The target was a bacterial GIY-YIG nuclease family protein.

Target sequence: MHYEQISSLEEFLSQVEKRLLDPEQRVSVSFPATATAPWDADALAHANTSILKSVSGSANVYAIFTGECGEAERSLRYFGKTTRKLARQRIRNHLFRKSEQTGSKLAEVLAHTTGGGTVEIAWIEVHPESLRNYLEEELIIRHPEADWNRENGRKTNTSSEALGLALEDTAT

Starting minibinder: QRFTPDQKRRLRALLARDKSLKARYKRLERETNRTTSPEVEDEMMRVNAQIDEVWAEIREVMA

In silico complex, binder last:
Amino acid sequence: MHYEQISSLEEFLSQVEKRLLDPEQRVSVSFPATATAPWDADALAHANTSILKSVSGSANVYAIFTGECGEAERSLRYFGKTTRKLARQRIRNHLFRKSEQTGSKLAEVLAHTTGGGTVEIAWIEVHPESLRNYLEEELIIRHPEADWNRENGRKTNTSSEALGLALEDTAT
Amino acid sequence: QRFTPDQKRRLRALLARDKSLKARYKRLERETNRTTSPEVEDEMMRVNAQIDEVWAEIREVMA
Repeated sequence: MHYEQISSLEEFLSQVEKRLLDPEQRVSVSFPATATAPWDADALAHANTSILKSVSGSANVYAIFTGECGEAERSLRYFGKTTRKLARQRIRNHLFRKSEQTGSKLAEVLAHTTGGGTVEIAWIEVHPESLRNYLEEELIIRHPEADWNRENGRKTNTSSEALGLALEDTAT
Repeated sequence: QRFTPDQKRRLRALLARDKSLKARYKRLERETNRTTSPEVEDEMMRVNAQIDEVWAEIREVMA
């Protein structure tokens, strides 16, 4: 069975895509050295208070971009979804928290920023909120270059795994 | 890194709690993907805050 009004839905998807990929919608995420060596999620959240306040109650579809140090070009890496209510904690956890059990992209962010690269984020508020599921799925299909969506989890030690190993390595 | 036996015991308990909270968060997240529920979202916010508290305590023990 086909939804007969699918063309209207596909037009909305294209409008969302256009806004998410608009360079004017991208905001740089800050990774100051005082918060990354050692990695401090609370300090990173503080350094990005403006972004976290802006997404809170507002964002439910978002995109992540990276750039190389000193270059203007940006590469689309990831499409994500959240509910607007959970957006602040989702974005904080996604970018700053060493916890891969919540679907975080921290491993990818950490590897990229350690190399001196940049991270940018764009977001949109869509209604009804359930459409975020369709939109994220279709955006991922349209954009095979968003390679962080295809990663099945590049294995890195989470903070909990690293500490667990350290506790095992101290001789009893 | 060297931990005292008391520190090891405390850190292991905190890690076990972290694992339990993250498992609960993941179950709640799967539920929000099927339906949007204010009660589930509120619980996810509470669980997230509890995970943050566990890690604040881990950092304190390691200090």

None of these binders was made or assayed, so every structure and effect on binding is a prediction.

## Variant 1: L15S, M44Y, D52P

Binder L15 rested against target S160 and L163, M44 against target L86, and D52 formed salt bridges with target R92 and R97. Mutating all three ranked far lower than the start, which remained the incumbent. No reliable complex emerged. Lost packing, lost charge pairing and a proline inside helix 2 were all plausible causes.

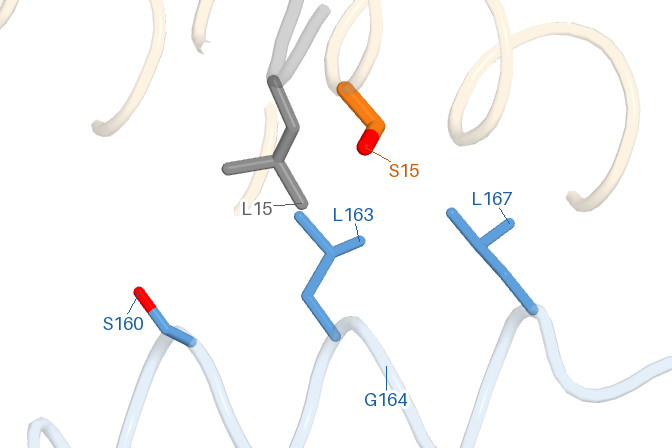
L15S near target S160, L163 and L167, with the old side chain gray, the new one orange and target residues blue. The close-ups each come from a single predicted structure, whose polar contacts are dashed; the discussion ignores those that don't recur across predictions.

## Variant 2: D18T, K22Q, E41T

In helix 1, D18 grazed target S160, and K22 grazed S99, Q101 and S160. In helix 2, E41 hydrogen-bonded to target T83 and lay against K85 and L86. Predicted affinity was far lower, and the binder's placement became uncertain. E41 had the most contacts to lose, but its role was not isolated.

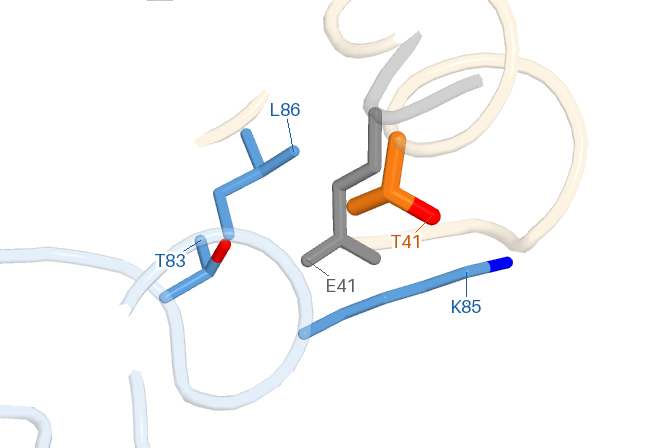
E41T beside target T83, K85 and L86.

## Variant 3: N33D, T36N, R59D

Binder N33 only brushed target K81, R132 and N133, while loop residue T36 brushed T83, E129 and R132. R59 had no lasting partner. This variant ranked higher and became the incumbent.

D33 formed a salt bridge with target K81 and a backbone hydrogen bond to N133, and N36 hydrogen-bonded to R132. D59 made no stable contact, though binder K22 and N48 gained hydrogen bonds. Acidic and polar groups probably suited this basic patch, but the three mutations shared the credit.

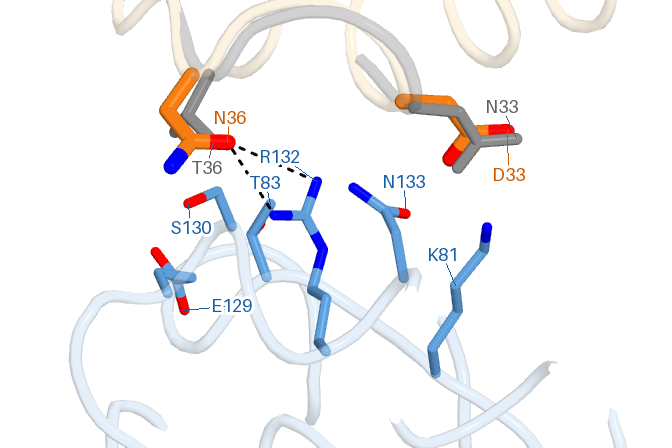
N33D and T36N near target K81, R132 and N133.

## Variant 4: L11I, E29S, D52L

Binder L11 nestled against target L163 and L167, E29 paired with target R90, and D52 with R92 and R97. The variant fell far below the incumbent, without a dependable binding arrangement. Leucine could not replace the charge of D52, and branched isoleucine may have fitted the leucine patch less well.

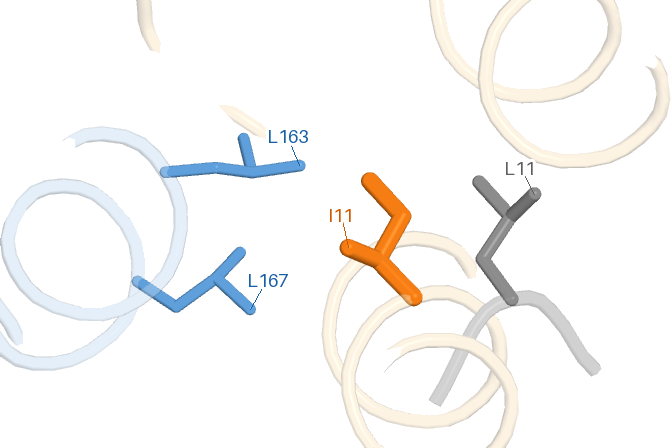
L11I beside target L163 and L167.

## Variant 5: E29G

This mutation removed the helix 1 side chain that formed a salt bridge with target R90. Predicted affinity rose, and E29G was carried forward. G29 had no persistent target contact, and binder N48 lost its hydrogen bond to target Q89. The contacts did not explain the gain, but the R90 bridge was evidently dispensable.

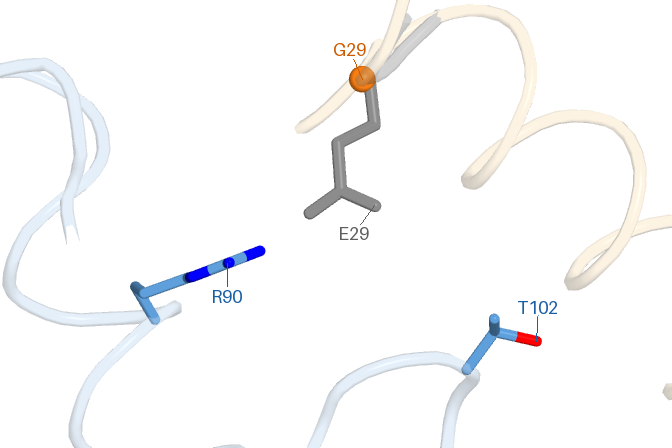
E29G with target R90 and T102.

## Variant 6: D18M, K26R, D33S

Binder D18 skimmed target S99 and S160, K26 leaned on T102, and D33 held K81 and N133. Together the mutations ranked far lower.

M18 reached target E100, and binder K22 gained a salt bridge there, but R26 and S33 kept no stable contacts. Binder K8, L11 and R12 also lost contacts with target L163 or L167. Weakening both ends of helix 1 probably outweighed the additions in its middle.

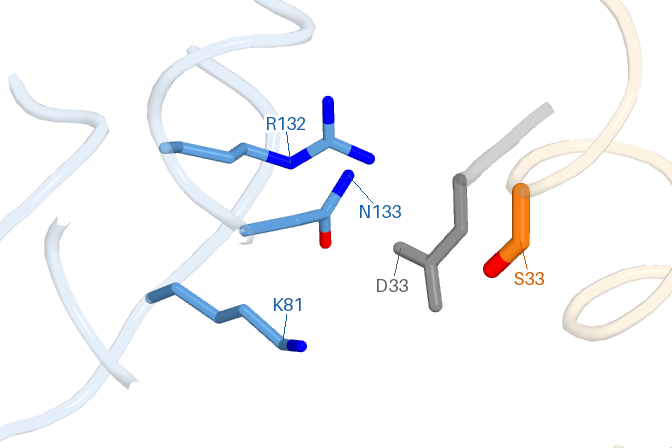
D33S near target K81, R132 and N133.

## Variant 7: E41Y

Binder E41 hydrogen-bonded to target T83 while fitting against T83, K85 and L86. With tyrosine there, predicted affinity dropped sharply and the complex could not be modelled with confidence. The site probably favored glutamate's reach and its negative charge near K85, which tyrosine and the earlier threonine could not supply.

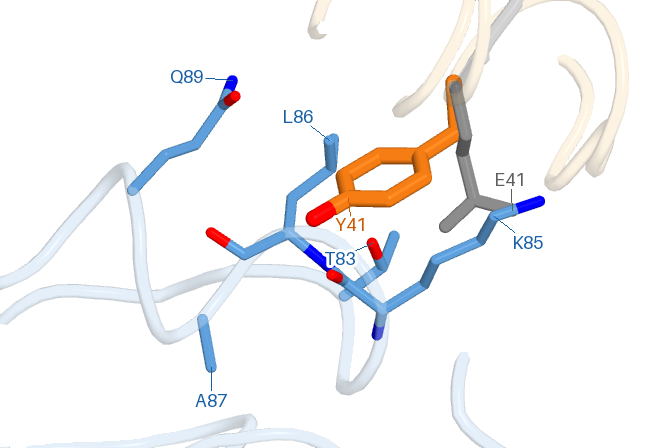
E41Y laid onto the earlier design's pose, near target T83, K85 and L86.

## Variant 8: D18E

Binder D18 made only glancing contact with target S99 and S160. Lengthening it by one methylene ranked far lower and left the binding mode unresolved. The charge was unchanged, and such sparse contacts offered no explanation. Even a conservative mutation at a lightly engaged position could be costly.

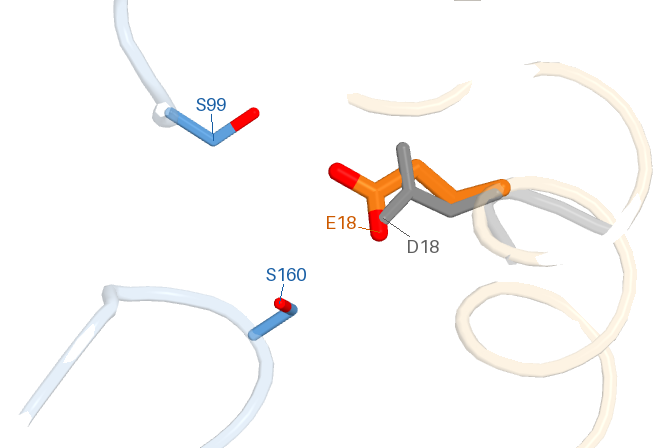
D18E laid onto the earlier design's pose, beside target S99 and S160.

## Variant 9: K22T, D42W, D52W

Binder K22 hydrogen-bonded to target S99 and the E100 backbone and lay along Q101. Binder D42 paired with target K85, and D52 with R92 and R97. The incumbent stayed far ahead of this variant, which found no convincing placement. Bulky, neutral tryptophans could not preserve the salt bridges, and threonine probably lacked lysine's reach.

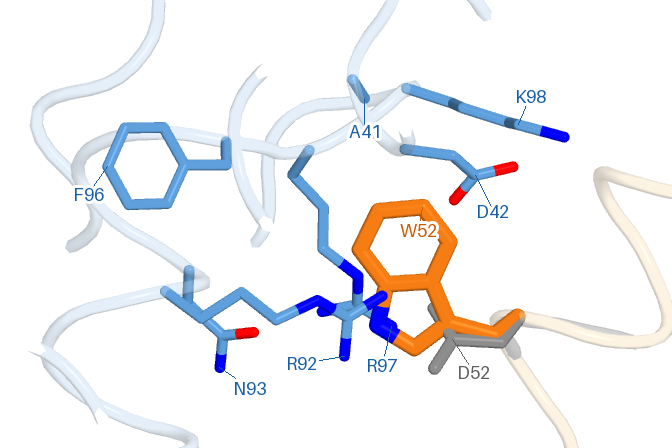
D52W laid onto the earlier design's pose, near target R92, N93 and R97.

## Variant 10: N48M

From helix 2, N48 touched target Q89 and hydrogen-bonded to N93 and R97. Methionine gave a much lower predicted affinity. It lay against Q89 and N93 but made none of those hydrogen bonds. Binder K22 also lost its bond to target S99, and D59 lost a salt bridge that the incumbent made with target K98. Nonpolar packing seemed a poor substitute for an amide in this polar site.

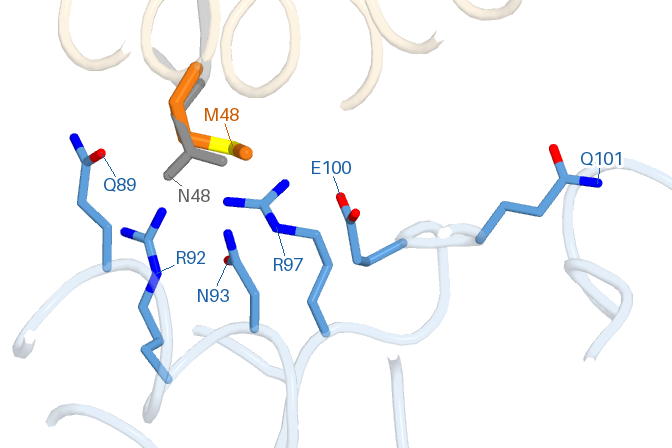
N48M among target Q89, N93 and R97.

## Variant 11: K22E, G29E, N36D

Binder K22 engaged target S99 through Q101, G29 had no regular partner, and N36 hydrogen-bonded to target R132. Making all three acidic ranked far lower, with no trustworthy complex. E22 may have been repelled by target E100, and G29E undid an earlier gain, but the effects could not be separated.

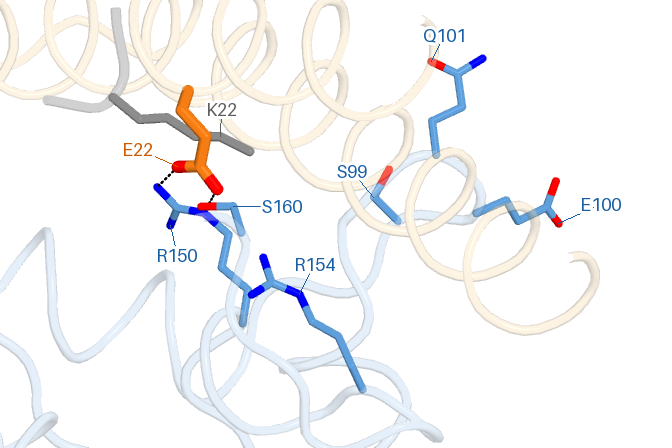
K22E near target S99, E100 and Q101.

## Variant 12: E41T, I51Y, W55S

Binder E41 sat against target T83, K85 and L86, while I51 lightly touched R97 and Q101. W55 covered target K98, S99, S159 and S160 and hydrogen-bonded to S99. Predicted affinity fell steeply, and the docking was uncertain. Serine could not fill the space of the indole ring, and losing E41 probably added to the cost.

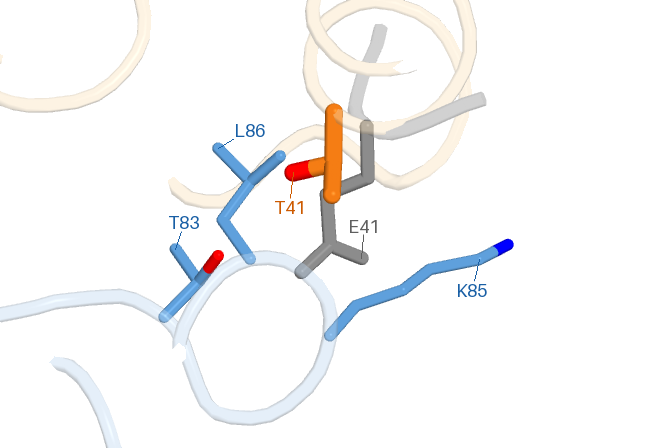
E41T next to target T83, K85 and L86.

## Variant 13: Y25T, N48V, D52P

Binder Y25 hydrogen-bonded to target Q89 and N93, N48 to N93 and R97, and D52 paired with R92 and R97. The variant ranked far below the incumbent and had no well-defined interface. All three mutations shortened or removed polar groups facing the same stretch of target, and proline may also have distorted helix 2.

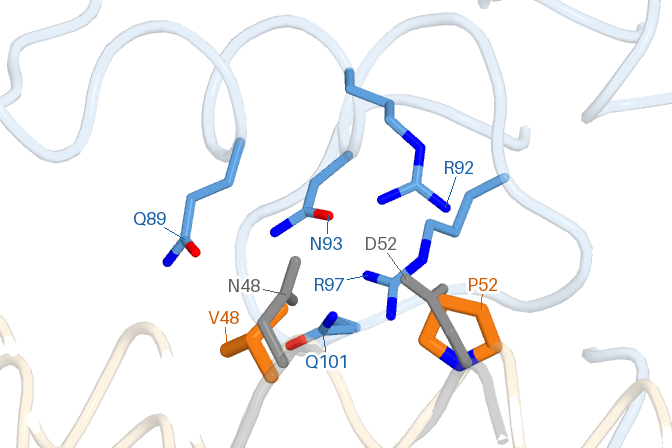
N48V and D52P laid onto the earlier design's pose, near target Q89, R92, N93 and R97.

## Variant 14: K8S, D33Y, E41A

Binder K8 lay against target L167 and hydrogen-bonded to T170. D33 paired with target K81, and E41 bonded to T83. This combination had far lower predicted affinity, and no clear bound structure resulted. Removing two acids near target K81 and K85 was a likely cause, although shortening K8 could have contributed.

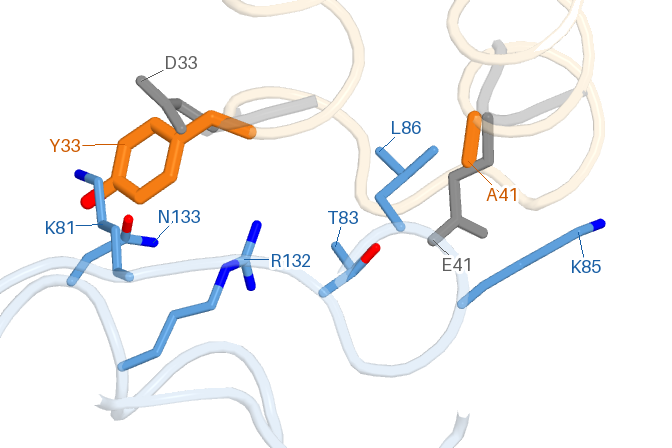
D33Y and E41A laid onto the earlier design's pose, near target K81, T83 and K85.

## Variant 15: Q1S, K26G, T32V

Binder Q1 had no consistent target contact, K26 rested on target T102, and T32 made a backbone hydrogen bond to target R132. The variant ranked higher and took over as incumbent.

V32 kept the backbone bond and added packing against target L86, while G26 only grazed T102 and S1 stayed free. Binder D33 gained a salt bridge to target R132, K22 a backbone bond to T102, and D59 packing on K98, though F3 left L163. Swapping threonine's hydroxyl for a methyl plausibly suited L86, but T32V was never tried alone.

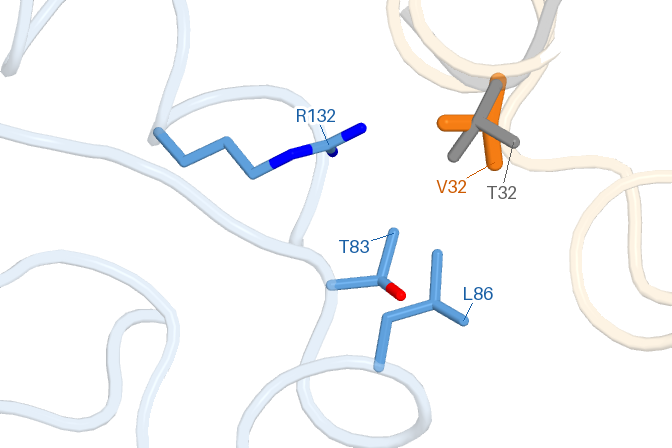
T32V with target T83, L86 and R132.

## Variant 16: D52Q

Binder D52 formed salt bridges with target R92 and R97. Glutamine ranked far lower, and no credible complex remained. A longer, neutral amide apparently could not stand in for a carboxylate between two arginines, consistent with the earlier variants carrying proline, leucine or tryptophan here.

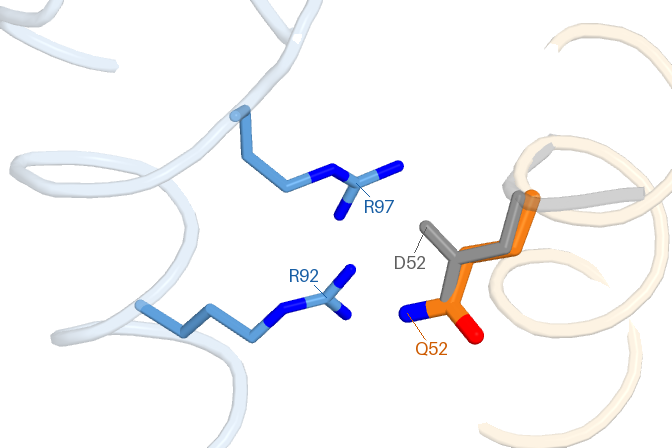
D52Q laid onto the earlier design's pose, beside target R92 and R97.

## Variant 17: D18Y, N36D, N48D

Binder D18 brushed target S99 and S160, N36 hydrogen-bonded to R132, and N48 touched Q89 while bonding to R97 and Q101. Predicted affinity was far lower than the incumbent's.

Yet Y18 contacted target E100 and S160, D36 formed a salt bridge with R132, and D48 paired with R92 and R97. Meanwhile, binder K22 lost hydrogen bonds to target S99 and T102, and Y25 lost one to N93. Those losses, or crowding of like charges at binder D48 and D52, may have outweighed the new contacts.

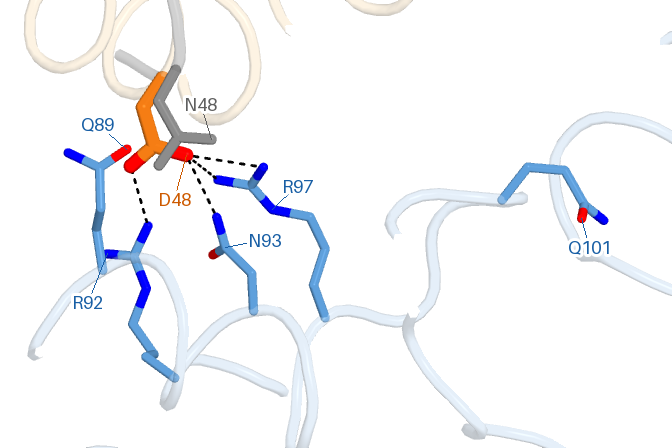
N48D among target Q89, R92, N93 and R97.

## What the predictions favored

Variant 15 was the best design and ranked far higher than the start, with a confidently modelled interface. It carried Q1S, K26G, E29G, T32V, N33D, T36N and R59D.

Final minibinder: SRFTPDQKRRLRALLARDKSLKARYGRLGREVDRTNSPEVEDEMMRVNAQIDEVWAEIDEVMA

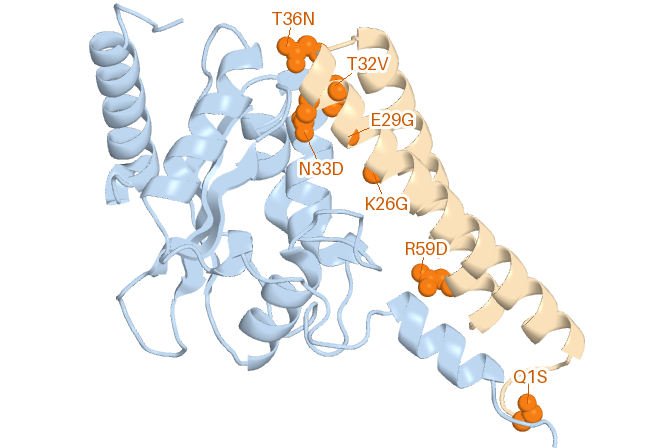
The final complex, with the target pale blue, the binder pale orange and side chains that differ from the start as orange spheres.

The predictions favored binder acids facing the target's basic residues: D52 at R92 and R97, and E41 beside T83 and K85, both supported by single mutations. Binder D33 at target K81 and R132, D42 at K85 and D59 at K98 extended the pattern. Polar side chains suited the rest of that surface, with binder N48 and Y25 around target Q89, K22 along S99 to T102, and N36 at R132.

Nonpolar packing in the best model came from binder V32, M44 and M45 on target L86, and from F3, L11, L15 and M62 on the L163 and L167 patch. The broad ring of binder W55 covered target K98, S99, S159 and S160.

The predictions disfavored neutralizing binder D52, putting tyrosine at 41 or methionine at 48, and replacing D18, despite its few contacts. Extra salt bridges did not guarantee a higher rank, and glycine was preferred at binder position 29 even though it gave one up.